The target is a DUF4177 domain-containing protein from Gammaproteobacteria, and the binder is a nanobody.

Target sequence: MFTQSSFRISCILAMLLLSTSATAGQNWEYLVKTYPLLGNDGALTQALNKLGEQQWELVNCAKGSAKLTCIFKRPTKGA

Starting nanobody: QVQLVESGGGSVQPGESLRLSCQASGRIGEIYFMAWYRQAPGKQRELVARIFSSGTINYGDSAWGRFTISRDNTRNTVYLQMTSLNVEDTAVYYCNGLISTRSNPNLINNYWGRGTQVTVSS

In silico complex, binder last:
């Protein structure tokens, strides 16, 4: 496998330019949070903004009978 | 699937106004909220305005009484009316929405548009 030099992951800058490493070793942390479904828009907004400040990106929510269960992700630090 | 497509960006002079539009298209079930965010060069993305299905509106600090979010439910479109623009308003403006599809109404995804550039320069 003489072409493995192109496999060196330490060239993160080159991967940023090519976007080839959108999949290259990126690990994700996940967080699951549950909120009341009672139309408390203010509380949901505040919670989403606080998590966003910590770099959590909302992925989706699942609607149950009385609750909203939301999944967040962010890049893992020190891999 | 749902797509958010922004329009109305462009270059303007300080003091002028601009209206951004974002249309959600696809198998729209329920829109829980739609929002505008912006990201200026070298800055973190920040909330500009959000409108919930209930009609509740949240404005970010950057809006400061100059920006108004509104919607047209018949067209699944949200608008951002920006007035008294200044150089600090130069950014890419992103549409965002928490939206379910008709085929899976209990799964509510967070969608982002590709953004539209707004440039304010004298």
């Amino acid at each position: 496998m003489f072409t493995q030099s192109s496999f060196r992951i330490s060239c993160i800058l080159a991967m940023l330019l090519l976007s080839t490493s959108a999949t290259a070793g990126q690990n994700w942390e996940y967080l699951v949070k549950t909120y009341p479904l009672l139309g408390n828009d203010g509380a949901l907004t505040q919670a989403l903004n606080k998590l966003g400040e910590q770099q959590w990106e909302l992925v989706n929510c699942a609607k149950g009978s009385a609750k909203l269960t939301c999944i967040f992700k962010r890049p893992t630090k020190g891999a | 699937q749902v797509q958010l497509v922004e329009s109305g960006g462009g270059s303007v002079q300080p003091g002028e106004s601009l209206r951004l539009s974002c249309q959600a298209s696809g198998r729209i079930g329920e829109i829980y909220f739609m929002a505008w965010y912006r990201q200026a060069p070298g800055k973190q993305r920040e909330l500009v305005a959000r409108i919930f299905s209930s009609g509740t509106i949240n404005y970010g600090d950057s809006a400061w009484g100059r920006f108004t979010i509104s919607r047209d439910n018949t067209r699944n479109t949200v608008y951002l009316q920006m007035t008294s623009l200044n150089v600090e308003d130069t950014a890419v403006y992103y549409c965002n929405g928490l939206i379910s599809t008709r085929s899976n109404p209990n799964l509510i995804n967070n969608y982002w548009g590709r953004g539209t550039q707004v440039t304010v320069s004298s």

No binding has been measured for anything here: the structures and the outcomes are all computed predictions. Residues are numbered straight along each chain as shown, not by an antibody scheme.

## Step 1: p.Ile108Phe

Ile108 sits in CDR3 of the nanobody. Its backbone hydrogen-bonds with the backbone of the target's Cys61, and its side chain rests on the same residue. The swap exchanges a branched aliphatic side chain for a larger aromatic one.

The variant is a far better predicted binder than the starting design, and it becomes the template. The backbone pairing with Cys61 survives, while the new ring lies against the target's Lys63. Nearby, the binder's Tyr32 now reaches Leu68, Phe52 reaches Leu44 and Leu98 reaches Cys61. The likely reason is that the bigger ring covers more of the target's surface.

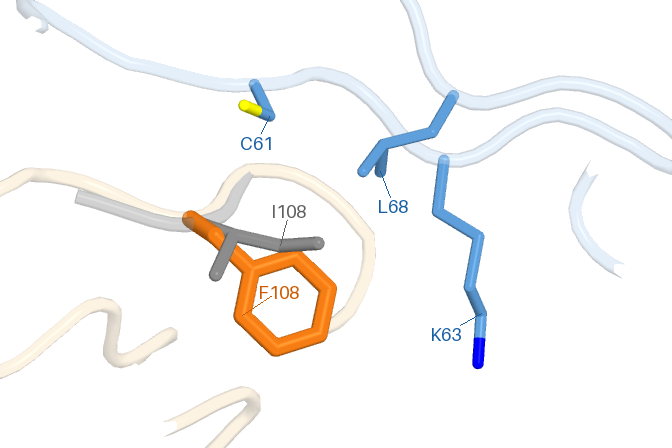
Close-up of p.Ile108Phe, with the old side chain in gray, the new one in orange and the target's Cys61, Lys63 and Leu68 in blue. Each close-up shows one of several predicted models, with close polar atoms joined by dashes; some don't hold up in repeat predictions, and the text doesn't count them.

## Step 2: p.Phe33Trp, p.Thr56Leu, p.Asn58Thr and p.Leu98Asp

Four swaps arrive together. In the template, Phe33 (CDR1) packs against the target's Leu48. Two CDR2 residues make polar contacts as well as packing: Thr56 hydrogen-bonds to Asp41, and Asn58 to Thr45. Leu98, in CDR3, lies against Leu58 and Cys61.

The combination is a far poorer predicted binder, so the template stands. The prediction doesn't settle on a reliable placement for the variant, so there are no new contacts to read. Putting a charged Asp where Leu98 met a greasy patch may well contribute, but the four effects can't be separated.

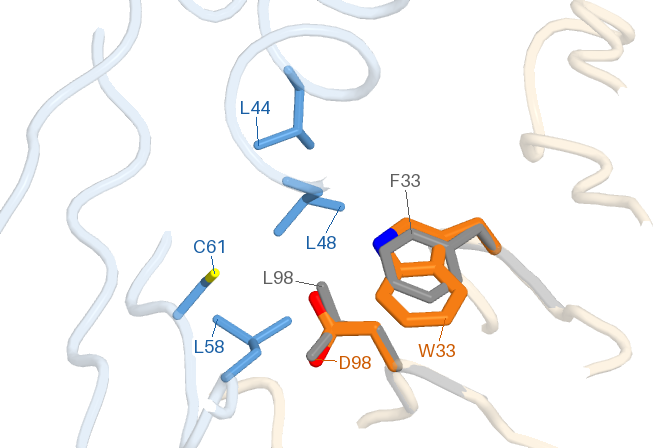
Close-up of p.Leu98Asp and p.Phe33Trp, laid onto the earlier design's pose, near the target's Leu44, Leu48, Leu58 and Cys61.

## Step 3: p.Asn106Asp

Asn106 is in CDR3, where its backbone pairs with the backbone of the target's Lys63. The swap keeps the side chain's size nearly constant but gives it a negative charge.

In silico, the variant performs about as well as the template, which is kept. The backbone pairing is unchanged, and the Asp side chain now also touches Lys63. Since the main contact here is made by the backbone, it makes sense that the side chain's identity matters little.

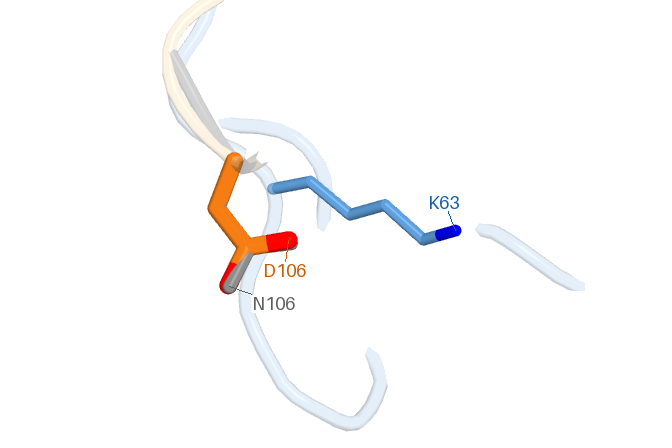
Close-up of p.Asn106Asp beside the target's Lys63.

## Step 4: p.Asn110Arg

Asn110, toward the end of CDR3, is busy. Its side chain hydrogen-bonds to the target's Glu57 and to the backbone of Leu58, and it packs on Leu58 too. Its own backbone pairs with that of Val59. Arg is much longer and positively charged.

This variant strongly underperforms the template in silico and is dropped. Arg110 keeps the contacts with Leu58 and Val59 but loses the hydrogen bond to Glu57. Other binder residues shift too: Phe33 comes away from Leu48, Leu107 from Asn60, and Trp112 loses its hydrogen bond to Glu57. Tyr32 gains Leu44 and Asn109 gains Asn60, apparently too little to compensate. The longer side chain probably disturbs its surroundings, and a charge opposite to Glu57's doesn't make up for that.

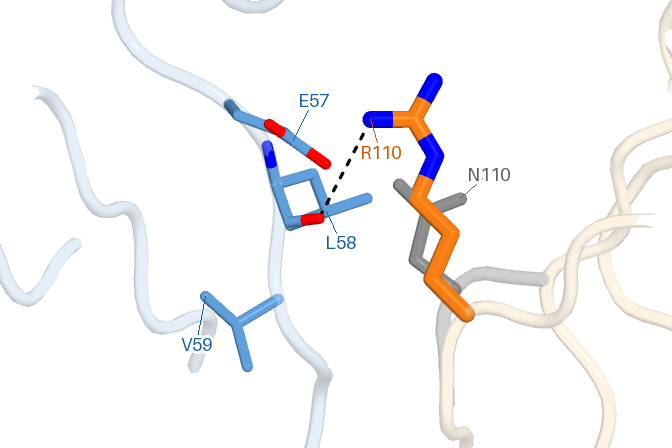
Close-up of p.Asn110Arg near the target's Glu57, Leu58 and Val59.

## Step 5: p.Tyr32Ser, p.Thr56Gly, p.Leu98Arg and p.Asn110Ala

This set spans all three CDRs. Tyr32, in CDR1, packs on the target's Leu68. Thr56 bonds to and packs on Asp41, Leu98 covers Leu58 and Cys61, and Asn110 holds its network with Glu57, Leu58 and Val59.

The result is a much poorer predicted binder, and the template stays. No dependable pose emerges. Three of the swaps trim side chains that touch the target, and the fourth puts a charge against a nonpolar patch; any of them could be responsible.

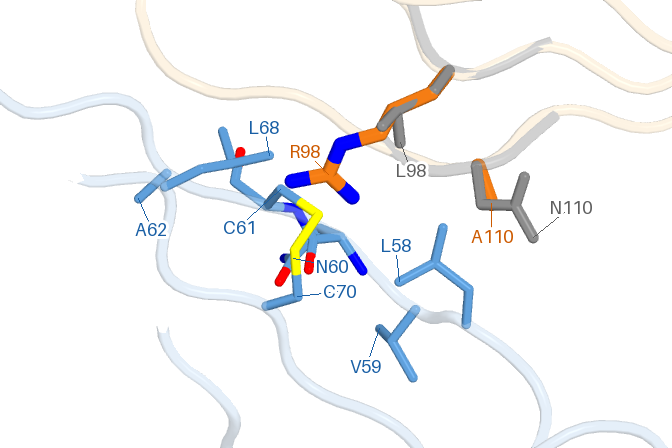
Close-up of p.Asn110Ala and p.Leu98Arg, laid onto the earlier design's pose, around the target's Leu58, Val59, Asn60 and Cys61.

## Step 6: p.Tyr32Asn

Here Tyr32 changes alone. Its aromatic ring, which packs on the target's Leu68, gives way to a short, polar amide.

The swap makes for a far poorer predicted binder, so Tyr32 remains. Asn32 only grazes Asn40, Leu44 and Leu68, although the binder's Phe108 picks up packing on Cys61. A small polar group is probably a weak substitute for a ring against leucine.

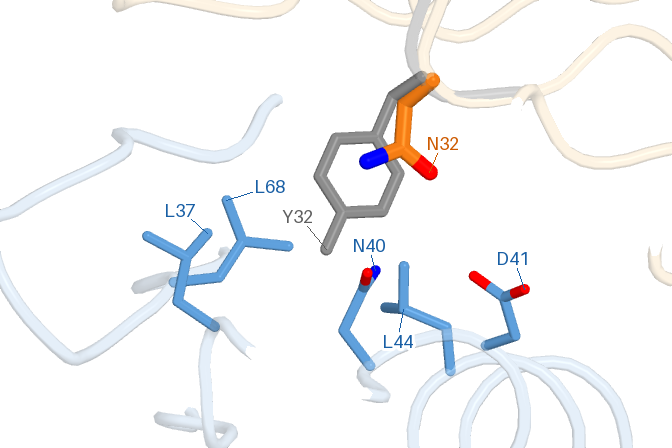
Close-up of p.Tyr32Asn near the target's Leu37, Asn40, Asp41, Leu44 and Leu68.

## Step 7: p.Leu98Tyr

Leu98 is the CDR3 residue resting on the target's Leu58 and Cys61. Tyr is bulkier, and adds a ring and a hydroxyl.

The variant falls far below the template in silico and is set aside. Its placement on the target is too uncertain to show what Tyr98 touches. One possibility is that this spot lacks room for the larger side chain.

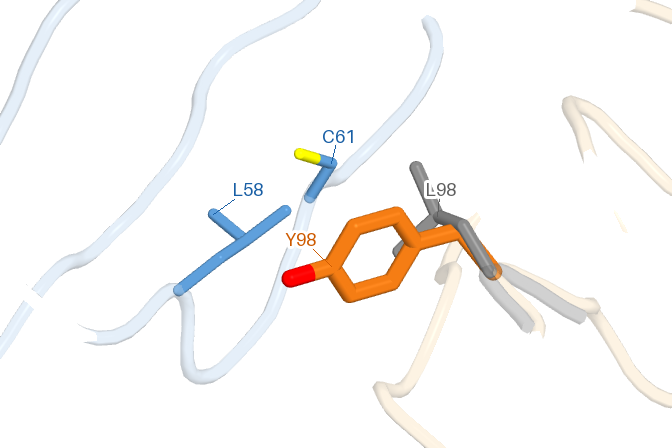
Close-up of p.Leu98Tyr near the target's Leu58 and Cys61.

## Step 8: p.Leu107Met

Leu107, also in CDR3, packs on the target's Asn60 and Ala62. Met is similar in size and also nonpolar, but more flexible.

The two designs are predicted to bind about equally well, and the template keeps its Leu. Met107 packs on the same two residues, as might be expected of such a close match in size and polarity.

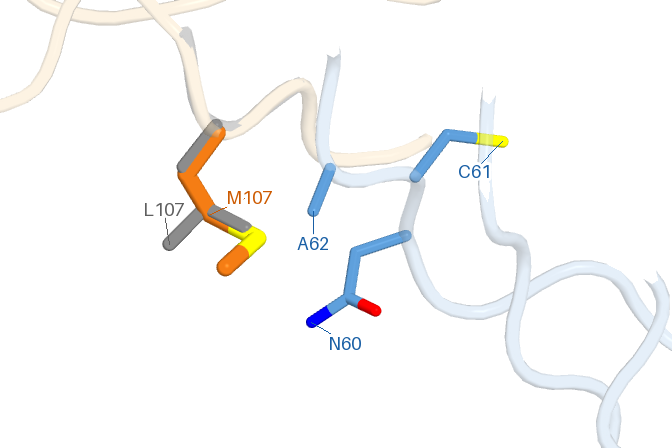
Close-up of p.Leu107Met near the target's Asn60, Cys61 and Ala62.

## Step 9: p.Arg50Tyr, p.Phe52Val, p.Asn58Arg and p.Leu107Lys

Three of these positions are in CDR2. Arg50 lies near the target's Thr45, Leu48 and Asn49 with little real contact; Phe52 packs on Asp41 and Leu44; Asn58 hydrogen-bonds to and packs on Thr45. The fourth, Leu107, sits on Asn60 and Ala62.

Together they give a far poorer predicted binder, and none is carried forward. The modelled complex is too unsure to supply contacts. Shrinking Phe52 and charging position 107 both plausibly cost nonpolar packing, but the blame can't be divided.

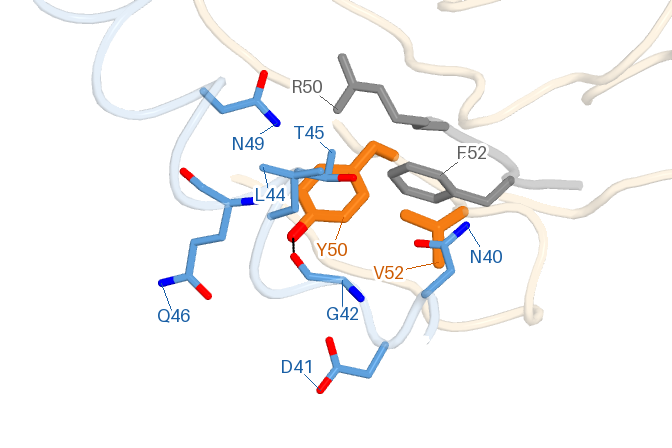
Close-up of p.Arg50Tyr and p.Phe52Val near the target's Asp41, Gly42, Leu44, Thr45 and Asn49.

## Step 10: p.Tyr32Arg

Tyr32 is tested alone again. The ring on Leu68 is replaced by a long, positively charged side chain, with the target's Asp41 in the neighborhood.

The variant is again a far poorer predicted binder, and Tyr32 stays. No trustworthy pose comes out, so any contact with Asp41 is unknown. Length and charge apparently don't replace an aromatic ring beside Leu68.

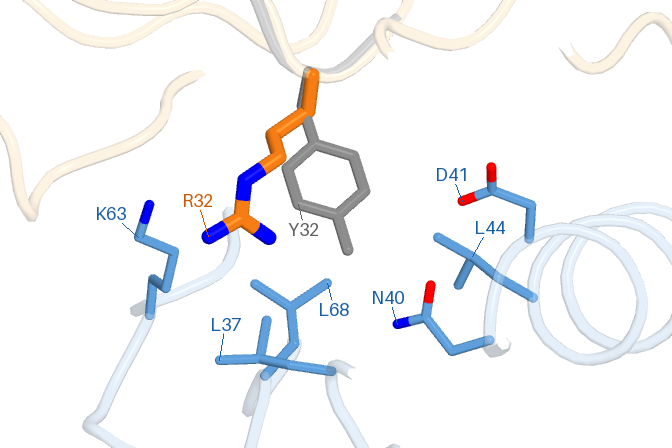
Close-up of p.Tyr32Arg, laid onto the earlier design's pose, near the target's Leu37, Asp41, Leu44, Lys63 and Leu68.

## Step 11: p.Met34Arg, p.Phe52Tyr, p.Asn106Asp and p.Leu107Ile

Met34, in CDR1, has no steady contact with the target. Phe52 packs on Asp41 and Leu44, Asn106 pairs through its backbone with Lys63, and Leu107 packs on Asn60 and Ala62.

This combination outperforms the template in silico, and all four swaps are carried forward in a new template. Tyr52 keeps the packing on Asp41 and Leu44 and adds hydrogen bonds to Thr45 and to the backbones of Asp41 and Thr45. Asp106 keeps its backbone pairing, Ile107 packs on Ala62 alone, and Arg34 still has no steady contact. The new hydroxyl at position 52 is the most visible candidate for the gain, but no variant isolates it. Asp106 made little difference by itself in step 3.

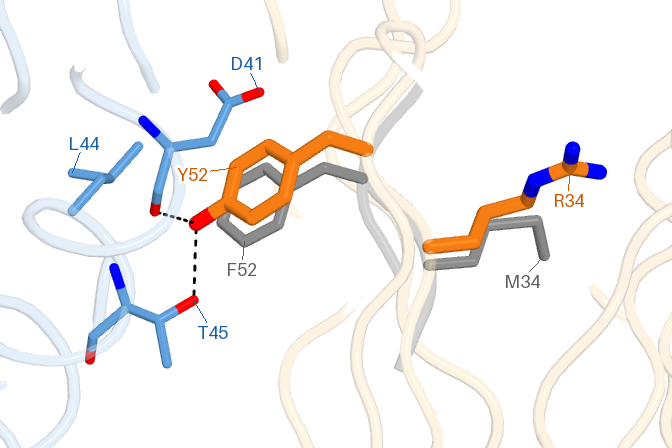
Close-up of p.Phe52Tyr and p.Met34Arg near the target's Asp41, Leu44 and Thr45.

## Step 12: p.Phe33Arg, p.Ser54Gly, p.Asp106Leu and p.Asn110Lys

In the new template, Phe33 packs on Leu48, Ser54 (CDR2) hydrogen-bonds to Asp41, and Asp106 pairs with Lys63 through its backbone. Asn110 still holds Leu58 and Val59, but no longer bonds to Glu57.

The set is a far poorer predicted binder and is dropped. With no reliable pose, the contacts can't explain which swap matters most. Losing the ring at 33 and the hydroxyl at 54 would each be expected to remove a contact.

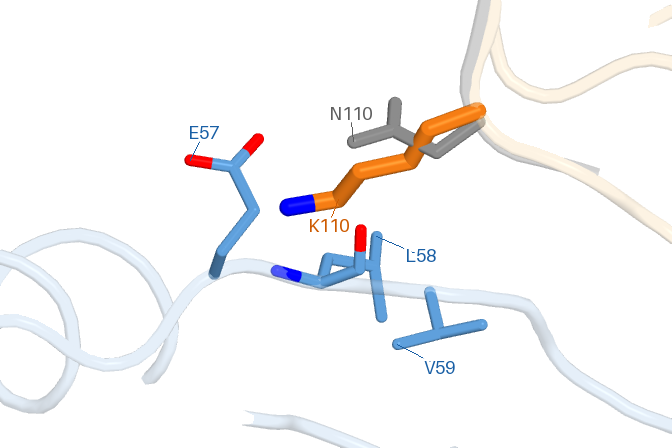
Close-up of p.Asn110Lys, laid onto the earlier design's pose, near the target's Glu57, Leu58 and Val59.

## Step 13: p.Leu98Ser

Leu98 still covers the target's Leu58 and Cys61. Ser is small and polar.

On its own, this swap yields a far poorer predicted binder, so Leu98 is retained. The pose is not dependable. Ser probably offers too little nonpolar surface to this patch.

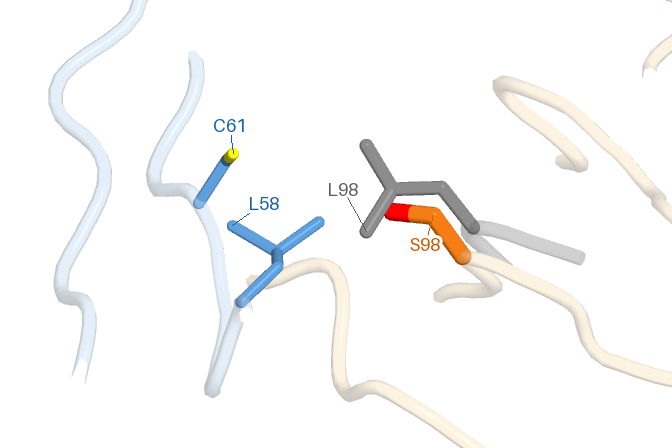
Close-up of p.Leu98Ser near the target's Leu58 and Cys61.

## Step 14: p.Tyr32Glu

In the current template, Tyr32 packs on both Leu37 and Leu68 of the target. Glu replaces the ring with a negative charge.

The variant greatly underperforms in silico, and the template is unchanged. Glu32 ends up close to the target's Asp41, which is also negative. Repulsion between the two, on top of the lost ring, is a reasonable explanation.

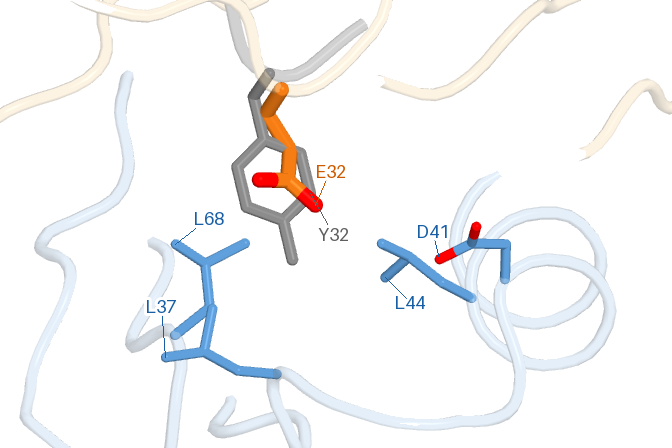
Close-up of p.Tyr32Glu near the target's Leu37, Asp41, Leu44 and Leu68.

## Step 15: p.Tyr52Ile, p.Leu98Ile, p.Ile107Leu and p.Asn110Asp

Tyr52 packs on Asp41 and Leu44 and hydrogen-bonds around Asp41 and Thr45. Leu98 packs on Leu58 and Cys61, Ile107 on Ala62, and Asn110 binds Leu58 and Val59. The swap at 107 restores the starting residue.

The combination is a far poorer predicted binder, and the template holds. No firm pose is available. Ile52 can't make the side-chain hydrogen bonds of Tyr52, which may be part of the cause, but the swaps aren't separated.

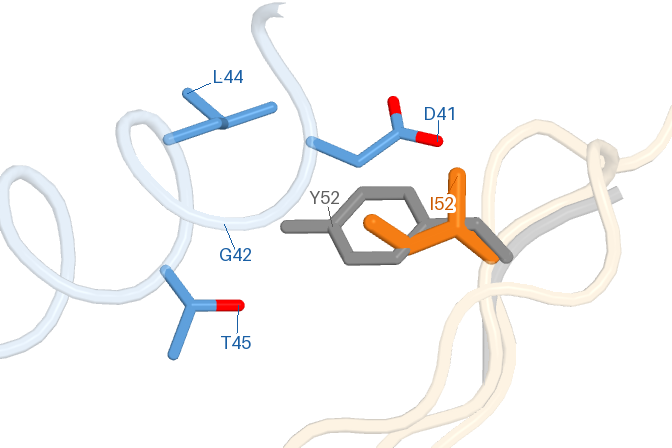
Close-up of p.Tyr52Ile, laid onto the earlier design's pose, near the target's Asp41, Gly42, Leu44 and Thr45.

## Step 16: p.Asn110Tyr

Asn110 changes alone once more. Its side chain hydrogen-bonds to the backbone of the target's Leu58 and packs there, while its backbone pairs with Val59. Tyr is far larger and aromatic.

This is a much poorer predicted binder, and Asn110 stays. The prediction gives no clear placement for Tyr110. As with Arg, the extra bulk is a likely problem.

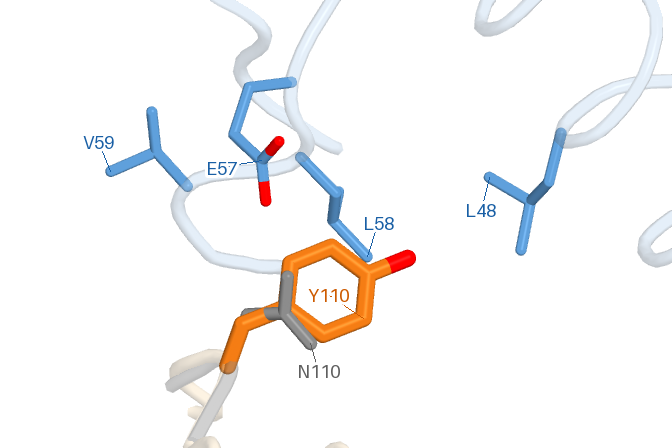
Close-up of p.Asn110Tyr, laid onto the earlier design's pose, near the target's Leu48, Glu57, Leu58 and Val59.

## The best design and what the target wants

The best design overall is the one from step 11. It carries p.Ile108Phe, p.Met34Arg, p.Phe52Tyr, p.Asn106Asp and p.Leu107Ile, and is a far better predicted binder than the starting nanobody.

Final nanobody: QVQLVESGGGSVQPGESLRLSCQASGRIGEIYFRAWYRQAPGKQRELVARIYSSGTINYGDSAWGRFTISRDNTRNTVYLQMTSLNVEDTAVYYCNGLISTRSNPDIFNNYWGRGTQVTVSS

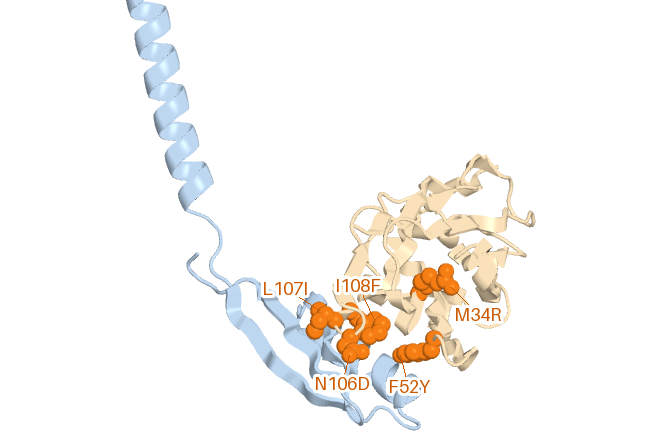
The whole final complex, with the target in pale blue, the binder in pale orange and the side chains that differ from the start as orange spheres.

The predictions favor a binder that matches nonpolar patches with well-fitted nonpolar side chains and places polar groups around them. Position 32 favors Tyr against the target's Leu37 and Leu68: Asn, Arg and Glu each fail alone, though no other aromatic is tried. Position 98 favors Leu over Leu58 and Cys61: Tyr and Ser both fail alone, while Ile is tried only in a group. Phe108 is the clearest single gain, lying on Lys63 while its backbone pairs with Cys61.

Position 110 favors Asn, which is compact and able to hydrogen-bond to the backbone of Leu58; Arg and Tyr are both strongly disfavored. At position 52, an aromatic that can also hydrogen-bond looks best near Asp41, Leu44 and Thr45, though that rests on grouped swaps. Positions 106 and 107 are more forgiving: Asn and Asp perform alike at 106, as do Leu and Met at 107.

Charge is best matched to its partner. In the final model, the binder's Glu30 forms a salt bridge with Lys63, and its Arg45 with Glu57. What to avoid is a negative charge near Asp41, a polar or charged side chain in place of Tyr32, and extra bulk at 98 or 110.